The target is a transcriptional regulator of the TraR/DksA family from Desulfovibrionaceae.

Target sequence: MNDADRDRMKRCLAEEMERCRAEIARLETTADPVAVDSAVGRLSRMDTLVNQGVSGQSLSKARRRLLLLDRALRNADYPGFGECVECGNPIPVKRLLLVPETEYCVHCAPE

Starting antibody Fv, numbered sequentially along each chain: VH: QVQLVQSGAEVAKPGTSVKLSCKASGYIFTKFNMQWVKQRPGQGLEWIGTIDLKDGSTGYAQKFQGKATLTADKSSKTVYMHLSSLASEDSAVYYCARDRILPGSGMAYWGQGTSVTVSS VL: DIVMTQSHLSMSTSLGDPVSITCKASQDVGSELAWYQQKPGQSPRRLIYSELPRDIGVPDRFTGSGAGTDFTFTISSVQAEDLAVYYCQQDYSDPLTFGGGTKLEIK

The predicted pose of the binder on its target:
């Protein structure tokens, strides 16, 4: 990876980390227990519990993404940065700009 | 997919030497380092050394300097470990393991191990 | 050399119970630590590395925590297939060093 693309990826990673931190803060507010209003009843409480479960899963995914982004930024100056950890082939910069935390090329990606 | 296939079990007499192999497939051989790890029967894991497959440079734990020598053949994608002056404490299973291309990753892929038995 | 110490040589637990295995480094290794599982007769398998929660295909019940010198590996609900020896390993500086291992036994 050339110096220009490396600097571009460093900026992209820093920006995505800030967005991810903001998303985590937002989800932490949504994940707070909703005060139970006994006038609403059991079915409304069920809907609230489902929404809290979805927010918890989203929060877990966002926290995991932040760890991966941080690791990518810490490794951005290492010669192997931008290379697939499975096969060693370069990850295209266009893919890195879309999924900057990825360590896999499209052919080796698990999904 | 990444595979590390190691050579078969060895039985050797004290004072002789043995050369173990580890054949790699499923990735760009020269992009990764290869680690070697020793495990005596019923014991823990012990790092022997590393070989950088781009330039052939090596590093060893002090205990294995002079005991182990790592080499590679890029054309066959094979790493070799030579163990010299075999003694009973060299009886162990020896693993090759590939690190990831980035630091701080540990060893993601391991060979099946090669048993070395040193007996008179 | 960085000495990695796992204070328990073995631990017994019941199915479904949580268990935690500790690892101490003789000096600061940052987050450069990996955890391995070795089942009887098998090669080691990396489960966790560099503060990341899990490798691909590793069940959610396995987690790692800590930084610097004190690290913990946790299985939230032990399953029968978790019978193994668990090793920590620092990847901060050469020579790479492993903890002595902790054998997990299922009652």
């Amino acid at each position: 990876m050339n110096d220009a693309d490396r600097d571009r990826m460093k900026r992209c990673l820093a920006e995505e980390m800030e967005r991810c931190r903001a998303e985590i803060a937002r989800l932490e507010t949504t994940a707070d227990p909703v005060a139970v209003d006994s006038a609403v009843g059991r079915l409304s409480r069920m809907d609230t519990l489902v929404n809290q479960g979805v927010s918890g899963q989203s929060l877990s995914k966002a926290r995991r993404r932040l760890l991966l982004l941080d690791r990518a930024l810490r490794n951005a100056d290492y010669p192997g940065f931008g290379e697939c950890v499975e096969c060693g082939n370069p990850i295209p910069v266009k893919r890195l700009l879309l999924v900057p935390e990825t360590e896999y090329c499209v052919h080796c990606a698990p999904e | 997919q990444v595979q590390l296939v190691q050579s078969g079990a060895e039985v050797a007499k004290p004072g002789t030497s043995v050369k173990l192999s580890c054949k790699a497939s499923g990735y760009i051989f020269t992009k990764f380092n290869m680690q070697w790890v020793k495990q005596r029967p019923g014991q823990g894991l012990e790092w022997i050394g590393t070989i950088d497959l781009k330039d052939g440079s090596t590093g060893y734990a002090q205990k294995f300097q002079g005991k182990a020598t790592l080499t590679a053949d890029k054309s066959s994608k094979t790493v070799y470990m030579h163990l010299s002056s075999l003694a009973s404490e060299d009886s162990a299973v020896y693993y090759c393991a590939r690190d990831r291309i980035l630091p701080g990753s540990g060893m993601a892929y391991w060979g099946q191990g090669t048993s070395v038995t040193v007996s008179s | 050399d960085i000495v990695m110490t796992q204070s328990h040589l073995s631990m017994s637990t019941s199915l479904g119970d949580p268990v935690s295995i500790t690892c101490k480094a003789s000096q600061d290794v940052g987050s450069e630590l990996a955890w391995y599982q070795q089942k009887p007769g098998q090669s080691p398998r990396r489960l966790i590395y560099s503060e990341l929660p899990r490798d691909i295909g590793v069940p959610d019940r396995f987690t790692g925590s800590g930084a610097g010198t004190d690290f913990t590996f946790t299985i939230s609900s032990v399953q029968a297939e978790d019978l193994a020896v668990y090793y920590c390993q620092q990847d901060y500086s050469d020579p790479l060093t492993f903890g002595g291992g902790t054998k997990l036994e299922i009652k």

All structures and binding effects here are model predictions, and none was measured in an experiment.

## Mutant 1

VH R100F + VL S31K ranked about level with the starting design, our first baseline. In CDR-H3, VH R100 had formed a salt bridge with target E103 while lying near the like-charged R71. Phenylalanine gave up both the attraction and the repulsion, which may have cancelled, and still packed on target V85. VL K31, in CDR-L1, only grazed the target. Neither mutation was kept.

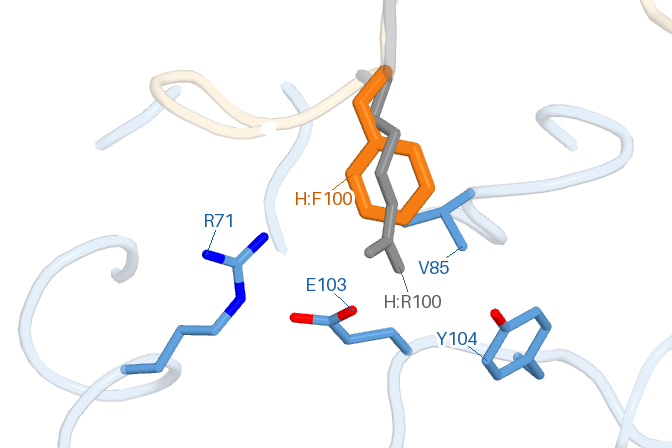
VH R100F near target R71, V85, E103 and Y104, with the old side chain gray, the new one orange and target residues blue. Dashes in these pictures mark polar contacts in a single prediction; only those that persist from model to model count as bonds in the text.

## Mutant 2

With VH I28V + VH P103L, predicted affinity hardly moved. In CDR-H1, the shorter V28 kept the backbone hydrogen bond to target C87 and the packing on G88, but no longer reached N89. In CDR-H3, L103 still lay against target Y78 and added backbone hydrogen bonds to R71 and N75, while VH I101 lost V85. The baseline stayed.

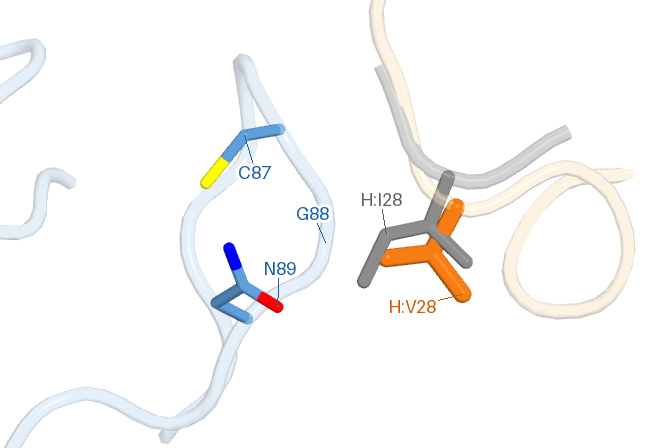
VH I28V beside target C87, G88 and N89.

## Mutant 3

VH I28P + VH I101R also left the ranking essentially unchanged. Proline has no backbone NH to donate, and VH P28 lost the hydrogen bond to target C87. In CDR-H3, R101 gave up isoleucine's packing on target G80, E83 and V85. New packing by VH K31 on G88 and VH L102 on Y78 may have compensated. The pair was set aside.

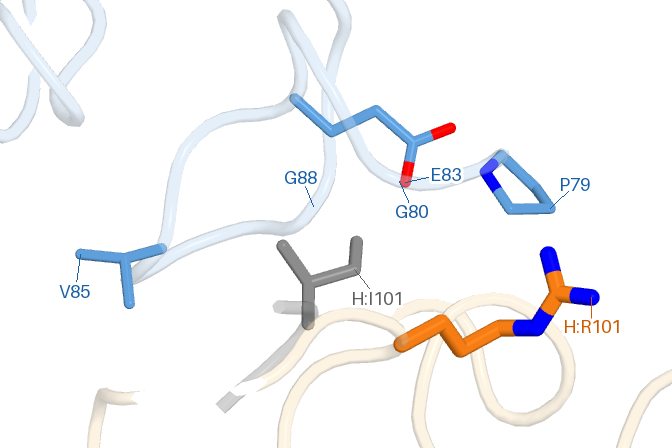
VH I101R with target P79, G80, E83, V85 and G88.

## Mutant 4

On its own, VH I28T was predicted to weaken binding. Threonine kept the backbone bond to target C87 and added a side-chain hydrogen bond to the same residue's backbone, but lost the packing on G88 and N89. Since the valine and proline mutants had held their rank, this spot probably prefers a nonpolar side chain. We stayed with isoleucine.

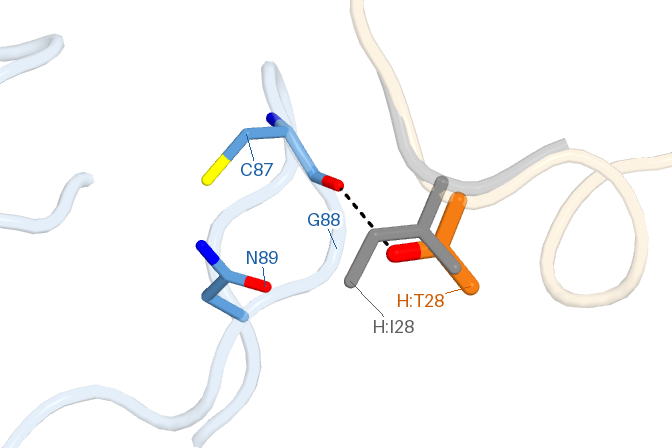
VH I28T next to target C87, G88 and N89.

## Mutant 5

VH R100I + VH S105D was expected to make little difference. In CDR-H3, D105 turned serine's hydrogen bond with target R71 into a salt bridge. However, I100 lost arginine's contacts with target V85 and E103, and VH L102 came off G80. Gains and losses may have balanced, and the baseline was retained.

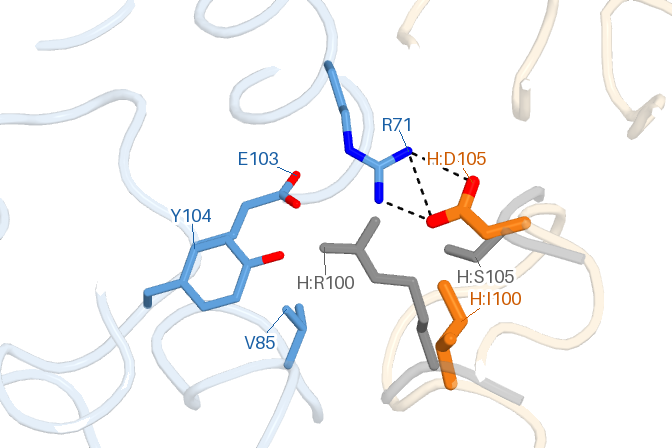
VH R100I + VH S105D with target R71, V85, E103 and Y104.

## Mutant 6

Predicted affinity rose with VH I101P + VL L52K. Both positions actually lost contact: VH P101 merely brushed target G80, and VL K52, in CDR-L2, kept L67 but released L68 and R71. The gains came nearby, in backbone hydrogen bonds from VH P103 to target R71 and from VL R54 to target R64. Proline may have stiffened CDR-H3 in a useful shape, though the two mutations cannot be separated. Both entered the baseline.

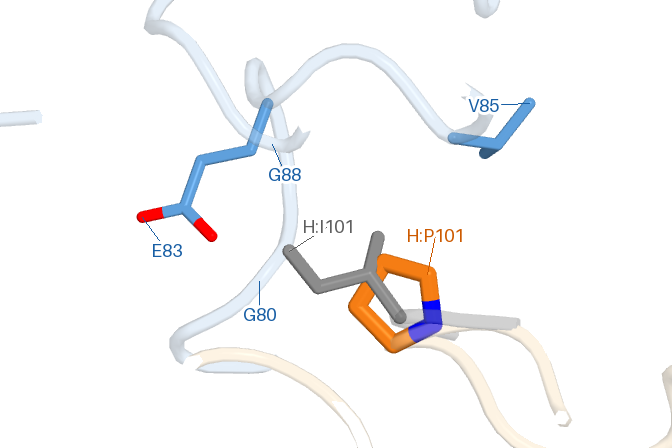
VH I101P with target G80, E83, V85 and G88.

## Mutant 7

VH F32Y + VL K52S ranked worse and was dropped. In CDR-H1, F32 had packed on target V85, C87 and G88. Tyrosine hydrogen-bonded to the backbone of C84, V85 and G88, but packed only on G88. VL S52 still touched target L67. As with VH I28T, trading packing for polar bonds on this loop may have been costly, although losing the lysine could also have mattered.

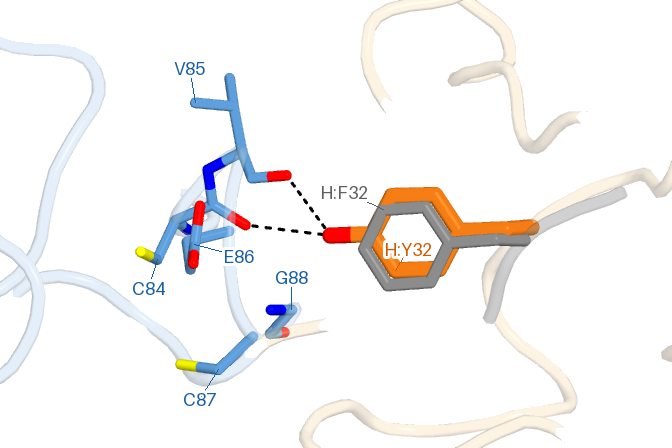
VH F32Y against target C84, V85, E86, C87 and G88.

## Mutant 8

The combination VH I28T + VH S105G + VL Y49N was expected to hurt. VH G105 had no hydroxyl to offer target R71, and VL N49, in the framework, lacked the ring that had packed on that arginine. The pose shifted: VH T28 scarcely reached C87, VH V2 and Y27 left target E86 and C87, and VH P103 lost its bond to R71. Threonine had already been unfavorable alone, so the cost of loosening R71 remained uncertain. Nothing was carried forward.

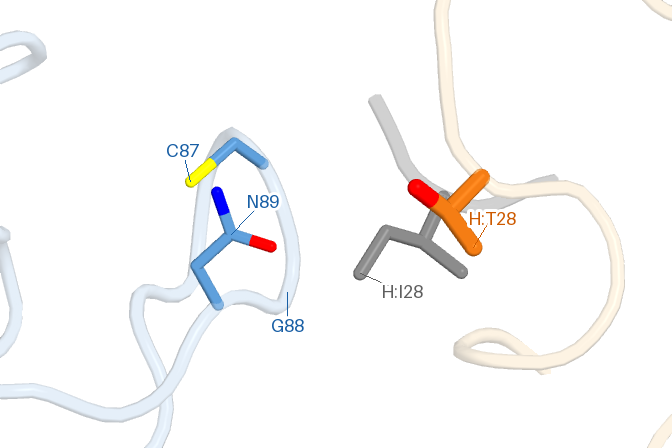
VH I28T with target C87, G88 and N89.

## Mutant 9

For VH Y27L + VH P101Y + VL R54Y, predicted affinity fell sharply. In the baseline, VH Y27 of CDR-H1 rested on target C87, VH P101 skimmed G80, and VL R54 of CDR-L2 made a backbone bond to R64. The mutant could not be placed reliably on the target, so contacts could not identify the cause. All three mutations were discarded.

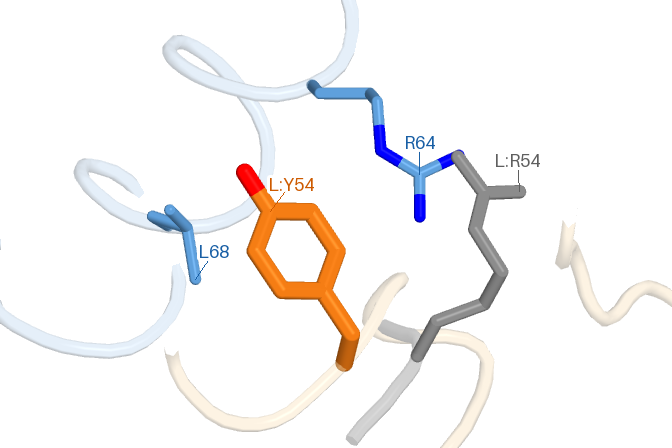
VL R54Y near target R64 and L68.

## Mutant 10

VH K31Y + VL P53E ranked far below the baseline and was rejected. VH K31, in CDR-H1, had packed on target E83 and formed a salt bridge with it, which tyrosine cannot do. VL P53, in CDR-L2, had packed on target L68, a poor partner for a charged glutamate. Either loss is a plausible cause, but again no dependable pose emerged.

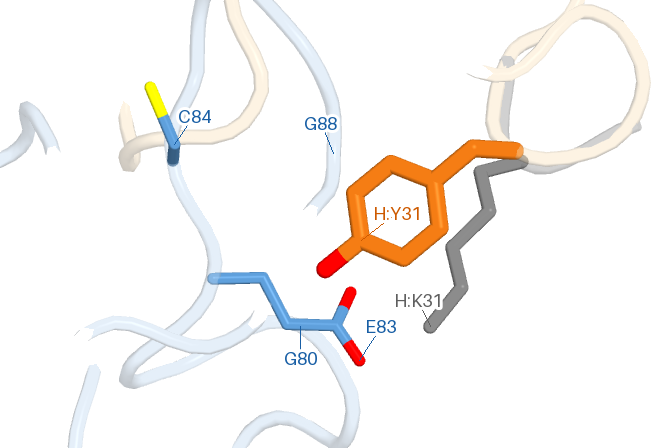
VH K31Y, laid onto the baseline's pose, with target G80, E83, C84 and G88.

## Mutant 11

The single mutation VL Y92K was predicted to strengthen binding. Neither tyrosine nor lysine at this CDR-L3 position touched the target consistently. Elsewhere, VH G104 gained a backbone hydrogen bond to target R71, and VL S31 a hydrogen bond to R74. The effect was presumably indirect, by a route the contacts did not reveal. This became the baseline.

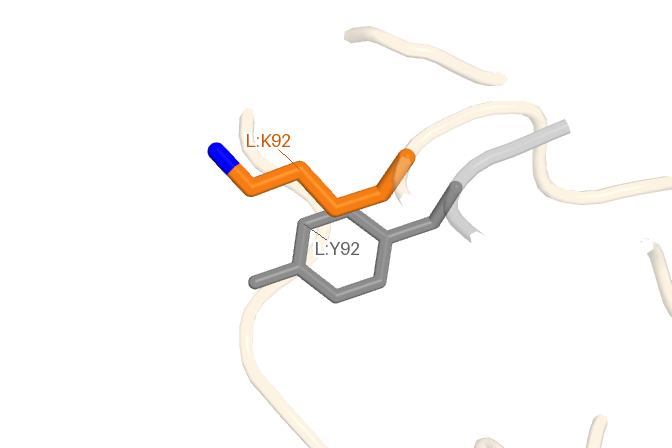
VL Y92K, with no target residue close enough to be drawn.

## Mutant 12

VH S105N + VL Y49D was expected to hurt badly. VH N105 preserved the hydrogen bond to target R71. VL D49 replaced ring packing on R71 with a salt bridge, but brought its negative charge close to target E103. Although VL E51 gained a salt bridge with R74, VH P103 lost its bond to R71, and VL P53 and R54 lost their holds on L68 and R64. The new charge pairs apparently could not repay that disruption, and the baseline stood.

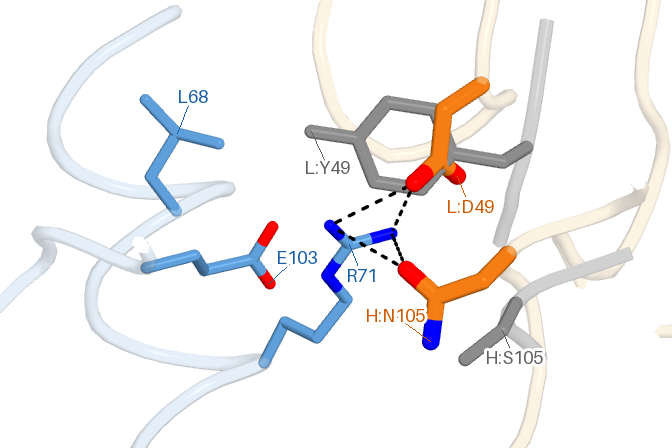
VL Y49D + VH S105N around target L68, R71 and E103.

## Mutant 13

VH R100F + VL G30D + VL D55A ranked better, and all three were adopted. Where arginine had packed only on target V85, VH F100 now covered G80, E83, C84 and V85, with no charge to repel R71. VH P103 gained packing and a backbone bond with N75, and VH Y109 packed on E86. VL D30, in CDR-L1, just brushed target R74, and VL position 55, in CDR-L2, had no lasting contact before or after.

The same phenylalanine had reached only V85 in mutant 1. Perhaps VH P101 had since made room for the ring, though the VL mutations may also have contributed.

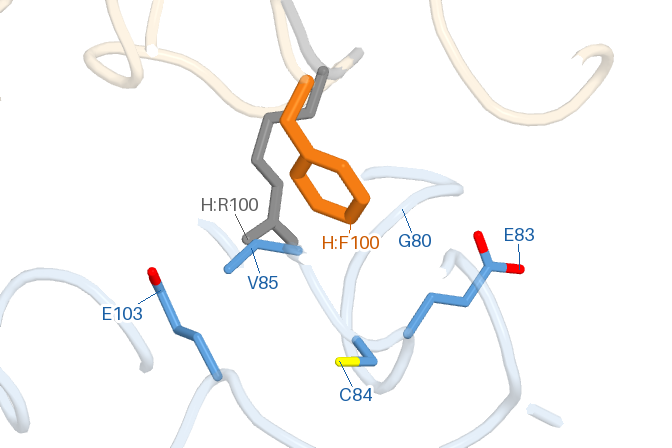
VH R100F with target G80, E83, C84, V85 and E103.

## Mutant 14

Predicted binding held steady with VH D52S + VL S31K. VH position 52, in CDR-H2, made no stable target contact either way. VL K31 reached further than serine, forming a salt bridge with target D70 and packing on R74, whose positive charge may have offset the benefit. VH P103 also lost its packing on N75. Neither mutation was retained.

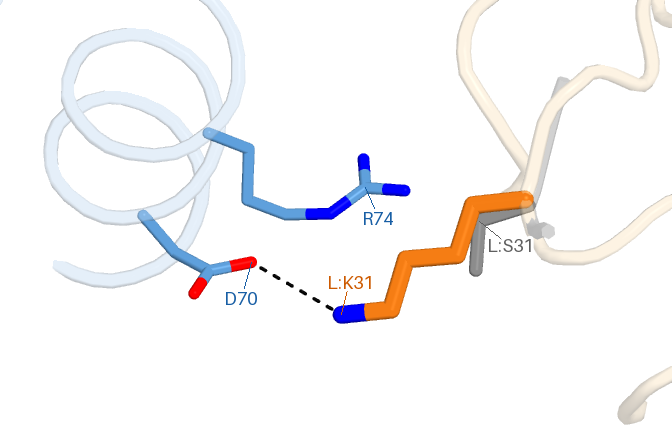
VL S31K with target D70 and R74.

## Mutant 15

VH F100R + VH P101R lowered predicted affinity. The restored R100 packed only on target V85 and did not recover the E103 salt bridge, while R101 barely reached Y78. VH L102 lost target F81, and VH P103 lost N75. This suggested that the phenylalanine and proline together helped seat CDR-H3, and both stayed.

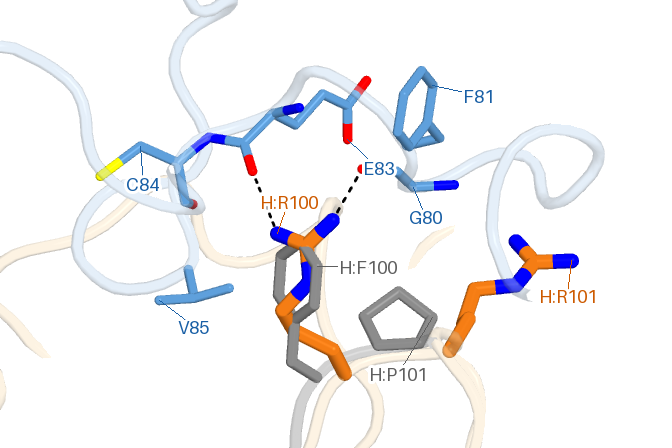
VH F100R + VH P101R with target G80, F81, E83, C84 and V85.

## What the predictions favor

The best design was mutant 13, which ranked far better than the start and had a confidently predicted interface. It carried VH R100F + I101P and VL G30D + L52K + D55A + Y92K.

Final sequence: VH: QVQLVQSGAEVAKPGTSVKLSCKASGYIFTKFNMQWVKQRPGQGLEWIGTIDLKDGSTGYAQKFQGKATLTADKSSKTVYMHLSSLASEDSAVYYCARDFPLPGSGMAYWGQGTSVTVSS VL: DIVMTQSHLSMSTSLGDPVSITCKASQDVDSELAWYQQKPGQSPRRLIYSEKPRAIGVPDRFTGSGAGTDFTFTISSVQAEDLAVYYCQQDKSDPLTFGGGTKLEIK

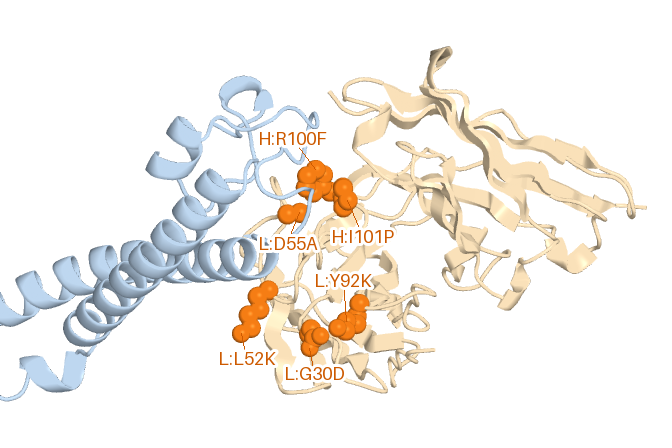
The final complex, with the target pale blue, the binder pale orange and side chains that differ from the start as orange spheres.

On the target loop from G80 to N89, the predictions favored nonpolar cover: isoleucine at VH 28, phenylalanine at VH 32 and, alongside VH P101, phenylalanine at VH 100. Polar partners accompanied that packing, with VH K31 pairing with E83, VH R98 bonding to the backbone of V85 and E86, and VH Y109 bonding to E86.

On the helix, target R71 was held by the ring of VL Y49, the hydroxyl of VH S105 and the backbone of VH P103 and G104. VH L102 and P103 covered N75, Y78 and F81, while VL residues 52 to 54 met L67, L68 and R64. VL K92 was expected to help without steady contact.

The predictions argued against trading packing for extra hydrogen bonds or salt bridges, most clearly with threonine at VH 28. Mutants that put tyrosine at VH 32, removed the ring at VL 49, or replaced VH K31 or VL P53 also ranked worse, though always in combination. The favored binder covered the loop with nonpolar side chains and met R71 with uncharged groups.